Q: The target is a TetR/AcrR family transcriptional regulator from a Saprospiraceae bacterium.

Target: MKTVSTISKKQFIINTAADLFKEKGYSGTSIRDLASKVGLEPSSIYSHIKSKEELLSEICLGCAQQFTDGMDEIYVLKISVRKKIKALIGLHLDMAFTYPASVTVFNDEWRHLHEPVLSDFILMRKDYEKKFKRILMEGNNEGKFNFSNPEIVFNIIIKSLSWSYEAVKKYKREDLESELSDFILNALNK

Starting minibinder: MPRLNRRQRRVIRKRARKFVRRIRRLIRSLRRASPGERRGIFRAIAAEARFFFRRARRLLELLR

A: All structures and binding effects here are computed estimates, untested by experiment.

Q: I only want mutants that improve binding. Does Gly40→Ala with Leu62→Ile qualify? Binder Gly40 grazes target Phe12, and Leu62 rests against target Leu77, Ile79 and Ala87.

A: It doesn't; predicted binding goes down. No reliable bound structure emerges, so contacts can't explain the loss.

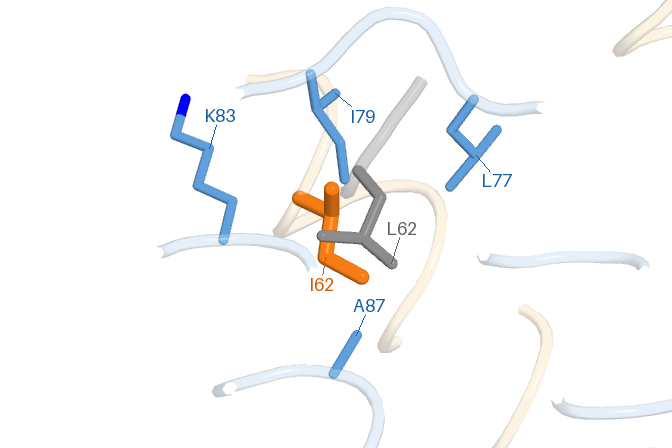
Leu62→Ile near target Leu77, Ile79, Lys83 and Ala87, with the old side chain gray, the new orange and target residues blue. Here and below, any dashes link polar atoms that lie close in one sampled model; the description keeps to bonds found in a majority of the models.

Q: What do Arg15→Lys, Phe51→Ile and Leu62→Met do to the interaction? Arg15 forms a salt bridge with target Glu73, Phe51 covers target Asp94, Met95, Thr98 and Tyr99, and Leu62 sits as before.

A: They are predicted to loosen it. The binder's placement becomes uncertain. Losing the broad aromatic ring may hurt, but that replacement isn't isolated.

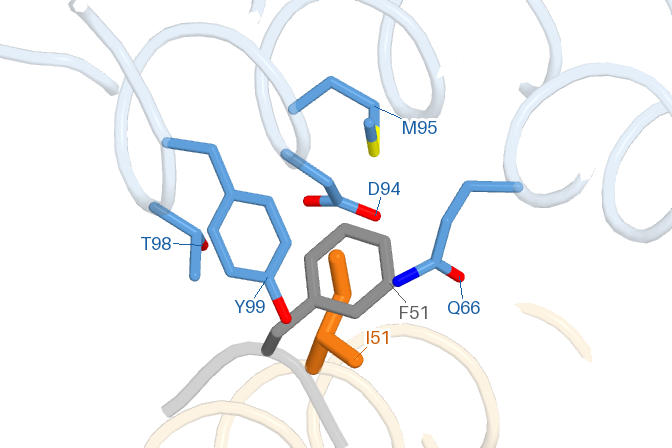
Phe51→Ile beside target Asp94, Met95, Thr98 and Tyr99.

Q: Is Gln8→Glu with Gly40→Ser at least as good as the best design so far? Gln8 has no lasting contact, and Gly40 skims target Phe12.

A: Yes, it surpasses it in the predictions, and both replacements are kept. Glu8 meets target Val76 and Leu77 and hydrogen-bonds to the target's Lys78 backbone, while Ser40 leans on Phe12. Binder Arg7 and Val11 also reach Val76, suggesting a better-anchored first helix.

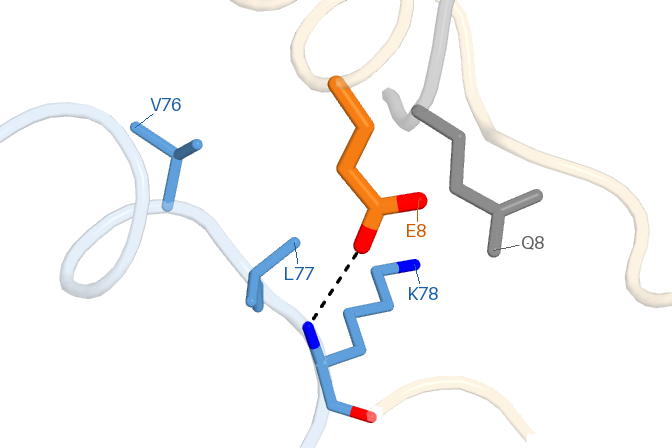
Gln8→Glu by target Val76, Leu77 and Lys78, with the old binder overlaid on the new pose.

Q: Does Arg54→Asp with Arg55→Glu count as an improvement? Arg54 touches target Asp94 and the like-charged Arg173; Arg55 touches target Leu91 and pairs with Asp94.

A: No; predicted binding drops steeply, with no dependable pose. Two new acids beside Asp94 probably cost more than relieving the repulsion from Arg173 gains.

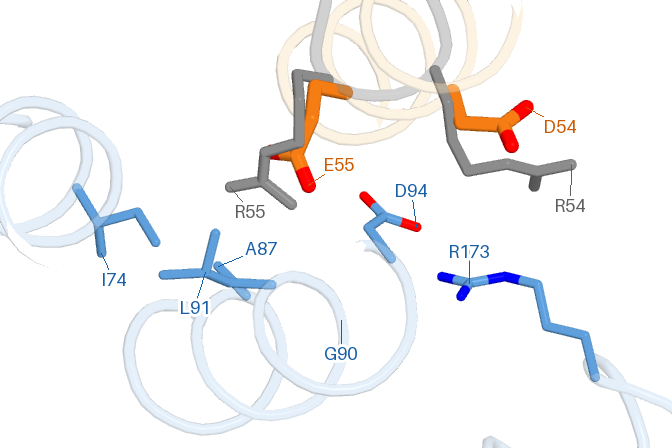
Arg54→Asp and Arg55→Glu near target Leu91, Asp94 and Arg173.

Q: Say what Arg15→Lys, Ser29→Leu and Leu63→Asn do. Arg15 pairs with target Glu73, Ser29 contacts target Ser8, and Leu63 brushes target Leu77 and Ile79.

A: They greatly loosen the modeled interaction. The binder can't be placed reliably, leaving the cause open.

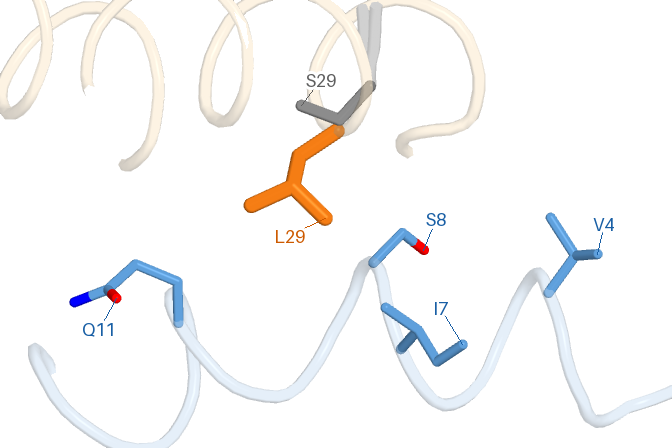
Ser29→Leu near target Val4, Ile7, Ser8 and Gln11.

Q: The bar is the best design so far. Does Lys18→Arg with Ala44→Thr clear it? Lys18 forms a salt bridge with target Asp69; Ala44 has no regular partner.

A: Yes, predicted binding exceeds it, and both carry forward. Arg18 keeps the bridge and adds target Gln65. Thr44 touches target Gln11 and hydrogen-bonds to target Asn15. Binder Arg22 and Ser40 gain hydrogen bonds to Gln11 and Asn15, respectively, so a wider polar network may explain the gain.

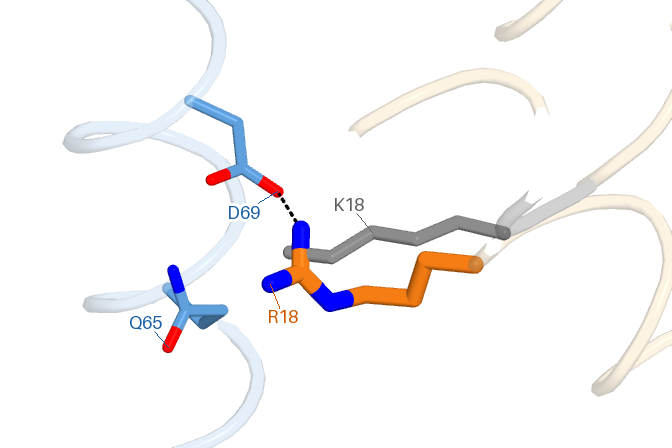
Lys18→Arg beside target Gln65 and Asp69.

Q: Does Arg15→His with Arg55→Phe qualify as a gain? The arginines form salt bridges with target Glu73 and Asp94, respectively.

A: It doesn't; computed binding falls sharply. His15 hydrogen-bonds to Glu73, and Phe55 lies against target Gly70, Glu73, Ile74 and Leu91. These contacts apparently can't make up for two lost salt bridges.

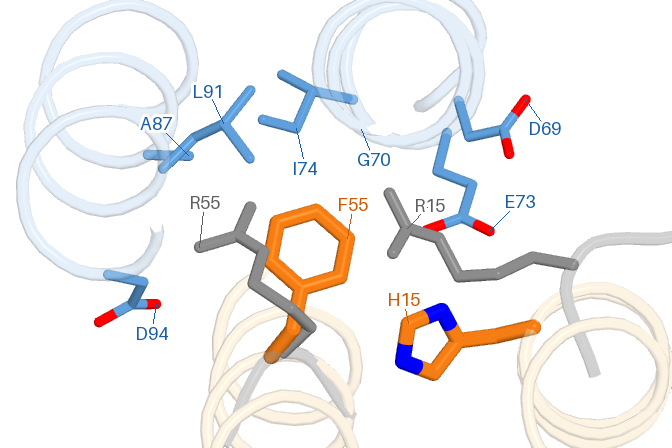
Arg15→His and Arg55→Phe near target Asp69, Glu73, Leu91 and Asp94.

Q: How does Arg25→Ala with Arg55→Phe affect the interaction? Arg25 rests on target Ile7, and Arg55 on target Leu91 and Asp94.

A: It is predicted to loosen considerably. Ala25 only grazes target Val4, and Phe55 reaches just target Glu73. The mutant seems to surrender packing and a salt bridge for little return.

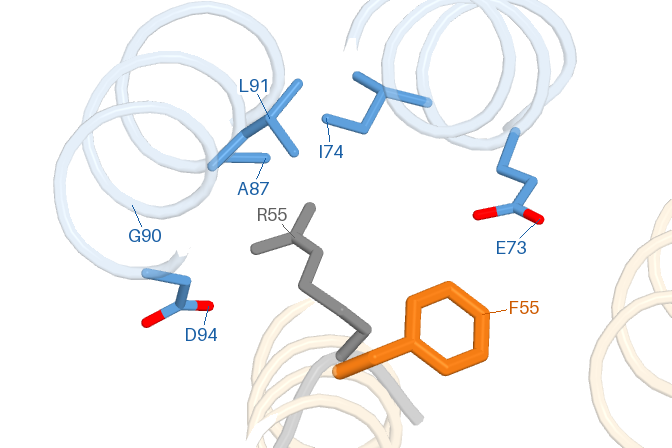
Arg55→Phe near target Glu73, Ile74, Leu91 and Asp94.

Q: Does a mutant with Val11→Ile, Arg18→Glu and Arg22→Ala measure up to the best design so far? Val11 touches target Asp72, Glu73 and Val76, Arg18 pairs with target Asp69, and Arg22 hydrogen-bonds to target Gln11.

A: No, its predicted binding falls far short. Ile11 retains only Glu73, Glu18 and Ala22 find no stable partners, and binder Glu8 loses its hold. The first helix probably loses its anchoring.

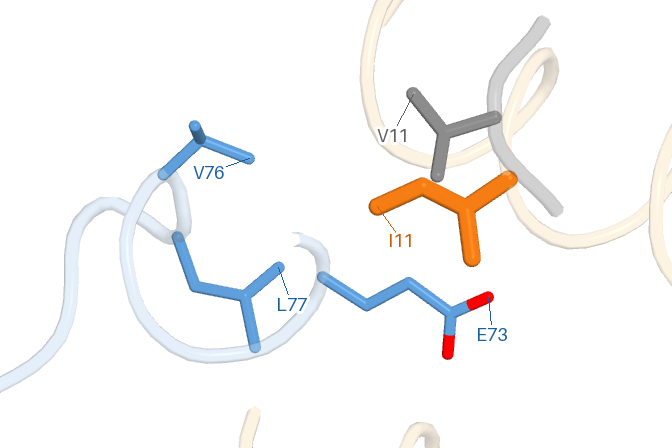
Val11→Ile by target Glu73, Val76 and Leu77, with the old binder overlaid on the new pose.

Q: Is Ile23→Lys an improvement? Binder Ile23 has no consistent target contact.

A: It isn't; expected binding goes down. Lys23 has no partner either. Binder Ile41 gains contact with target Gln11, while Leu62 loses a backbone hydrogen bond to target Lys83. These shifts explain little; the added charge might disturb the binder's own packing.

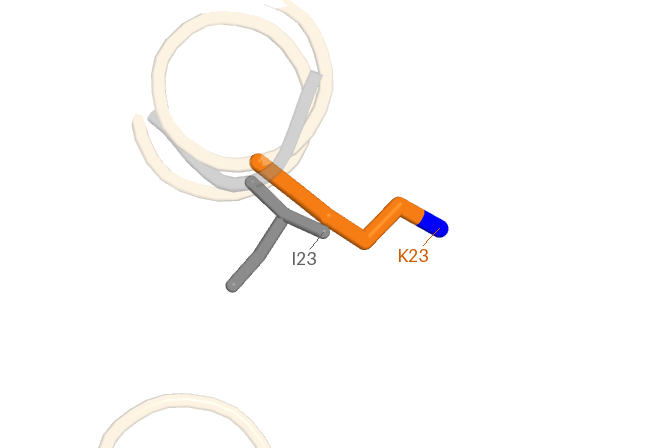
Ile23→Lys, with no target residue near enough to draw.

Q: What happens with Arg55→Phe and Leu59→Val? Arg55 contacts target Leu91 and Asp94, and Leu59 sits against target Leu77.

A: The modeled interaction becomes much looser. Phe55 meets only target Glu73, and the shorter Val59 hardly reaches Leu77. Thinner hydrophobic packing may compound the loss of the Asp94 salt bridge.

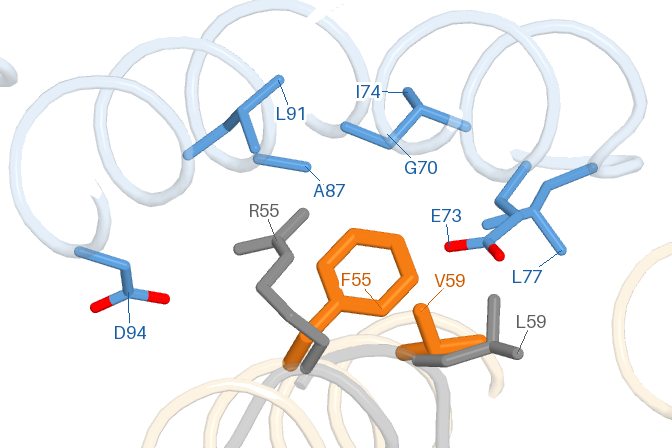
Arg55→Phe and Leu59→Val near target Glu73, Leu77, Leu91 and Asp94.

Q: Does Arg18→Glu alone at least match the best design so far? Arg18 touches target Gln65 and pairs with target Asp69.

A: No, it is predicted to fall well short. Glu18 puts a negative charge beside Asp69, likely turning attraction into repulsion. Binder Arg15 picks up a bridge to Asp69, which apparently isn't enough.

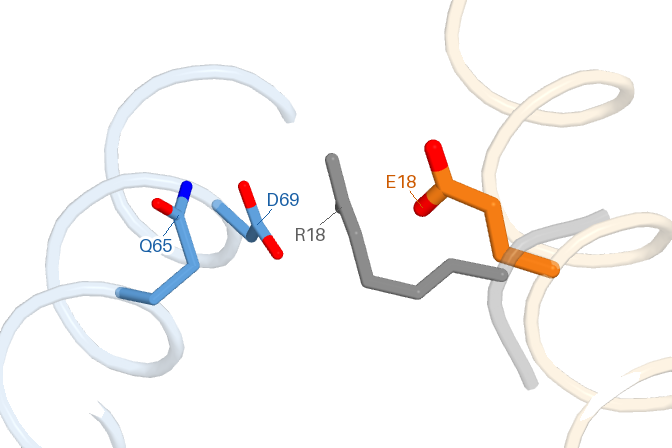
Arg18→Glu beside target Gln65 and Asp69.

Q: Do Phe51→Leu and Leu62→Arg earn a place by improving binding? Phe51 spans target Gln66, Asp94, Met95, Thr98 and Tyr99; Leu62 lies against target Ile79, Lys83 and Ala87.

A: They don't; predicted binding declines heavily. Leu51 keeps only Asp94, Arg62 keeps only Ile79, and binder Arg55 loses its salt bridge. Leucine probably can't cover the ring's footprint, and arginine seems ill-suited to a largely nonpolar patch.

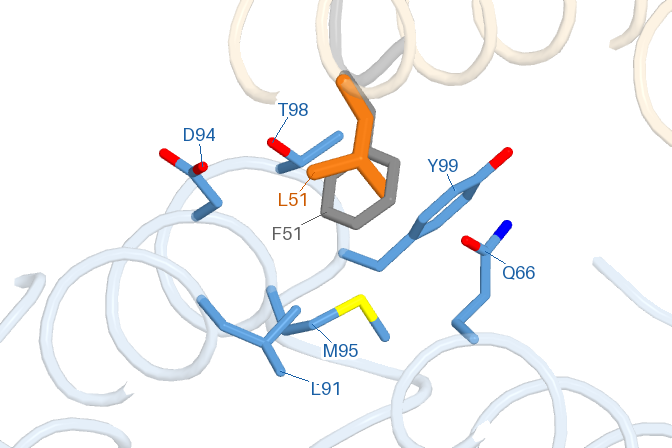
Phe51→Leu among target Gln66, Asp94, Met95, Thr98 and Tyr99.

Q: Say what Ala47→Leu, Glu48→Asp and Arg55→Phe do together. Ala47 brushes target Thr98 and Tyr99, Glu48 touches Tyr99, and Arg55 contacts target Leu91 and Asp94.

A: They tighten the predicted interaction, and all three stay. Leu47 presses on Thr98, Asp48 hydrogen-bonds to Tyr99, and Phe55 settles against target Gly70, Glu73, Ile74 and Leu91. Added packing may outweigh the lost salt bridge. Earlier Phe55 mutants each weakened another contact too, which could explain the contrast, but no single replacement can take the credit.

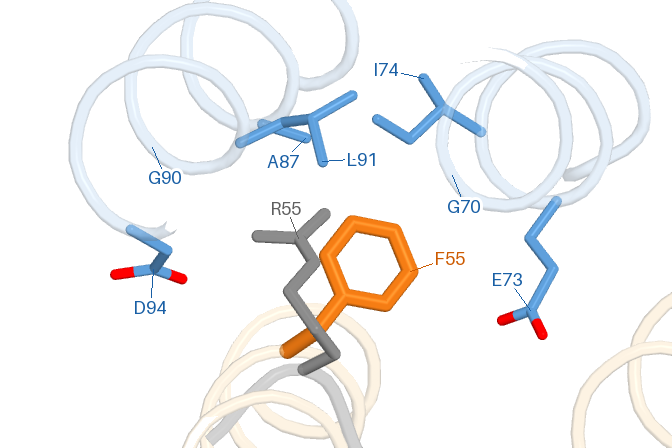
Arg55→Phe among target Gly70, Glu73, Ile74 and Leu91.

Q: Does Ala33→Phe with Ser40→Leu hold up against the best design so far? Ala33, in the binder's loop, skims target Ser8; Ser40 touches target Phe12 and hydrogen-bonds to target Asn15.

A: No, computed binding is far weaker, and no trustworthy pose emerges. Leucine lacks serine's hydrogen-bonding hydroxyl, and either bulky replacement could crowd the target, though that is conjecture.

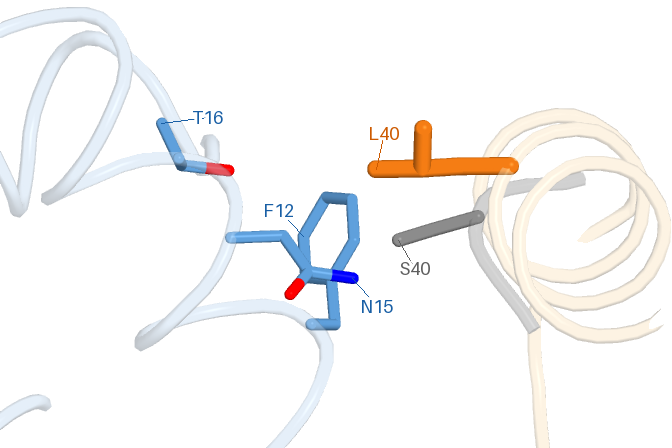
Ser40→Leu near target Phe12, Asn15 and Thr16.

Q: Does Ile12→Ala qualify as an improvement? Ile12, on the first helix, touches target Glu73.

A: It qualifies; predicted binding goes up, and the replacement is kept. Ala12 still touches Glu73, and binder Phe51 regains target Thr98. A smaller side chain may let the helices settle better, though the contacts offer little explanation.

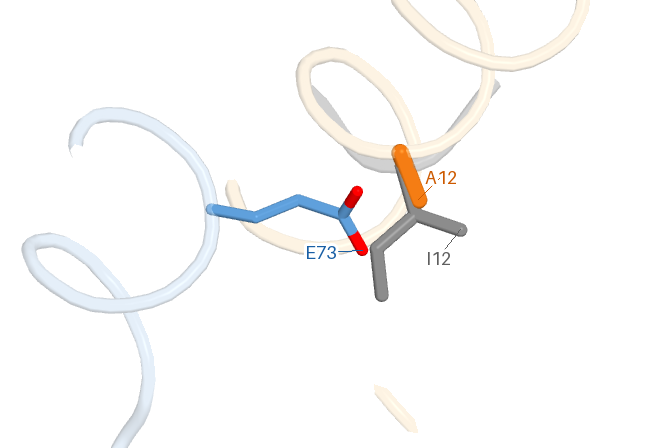
Ile12→Ala beside target Glu73.

Q: Which design is best overall?

A: The one carrying Gln8→Glu, Ile12→Ala, Lys18→Arg, Gly40→Ser, Ala44→Thr, Ala47→Leu, Glu48→Asp and Arg55→Phe. It is predicted to bind far better than the start, with a confidently modeled interface.

Its sequence: MPRLNRRERRVARKRARRFVRRIRRLIRSLRRASPGERRSIFRTIALDARFFFRFARRLLELLR

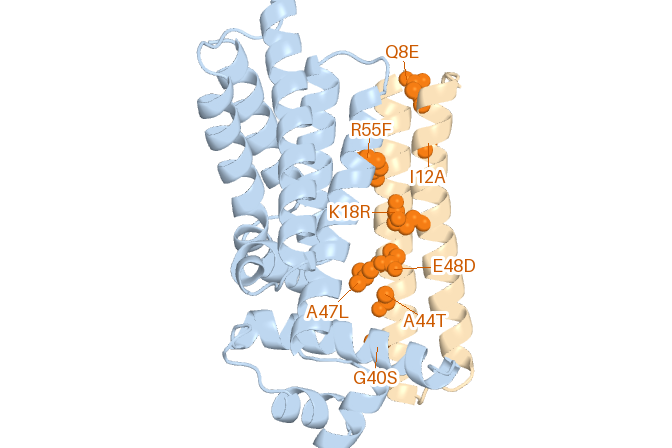
The final complex, with the target pale blue, the binder pale orange and changed side chains as orange spheres.

Q: What does this target want from a binder?

A: On the binder's first helix, the predictions favor arginines at 15 and 18 facing target Glu73 and Asp69, a small residue at 12, and Glu8 reaching the target's Lys78 backbone.

On the second, they favor small hydroxyl side chains at 40 and 44 for target Asn15, Leu47 and Asp48 for target Thr98 and Tyr99, and a broad aromatic ring at 51. Leucines at 59 and 62 cover the target's nonpolar Leu77 and Ile79, while binder Arg58, never varied, pairs with target Asp94 and Glu177. Phe55 is favored only alongside Leu47 and Asp48.

The clearest thing to avoid is an acid at binder position 18. The predictions also disfavor lysine at 23 and, from combined replacements only, acids at 54 and 55, bulk at 33 and 40, and giving up Arg15, Phe51 or Leu62.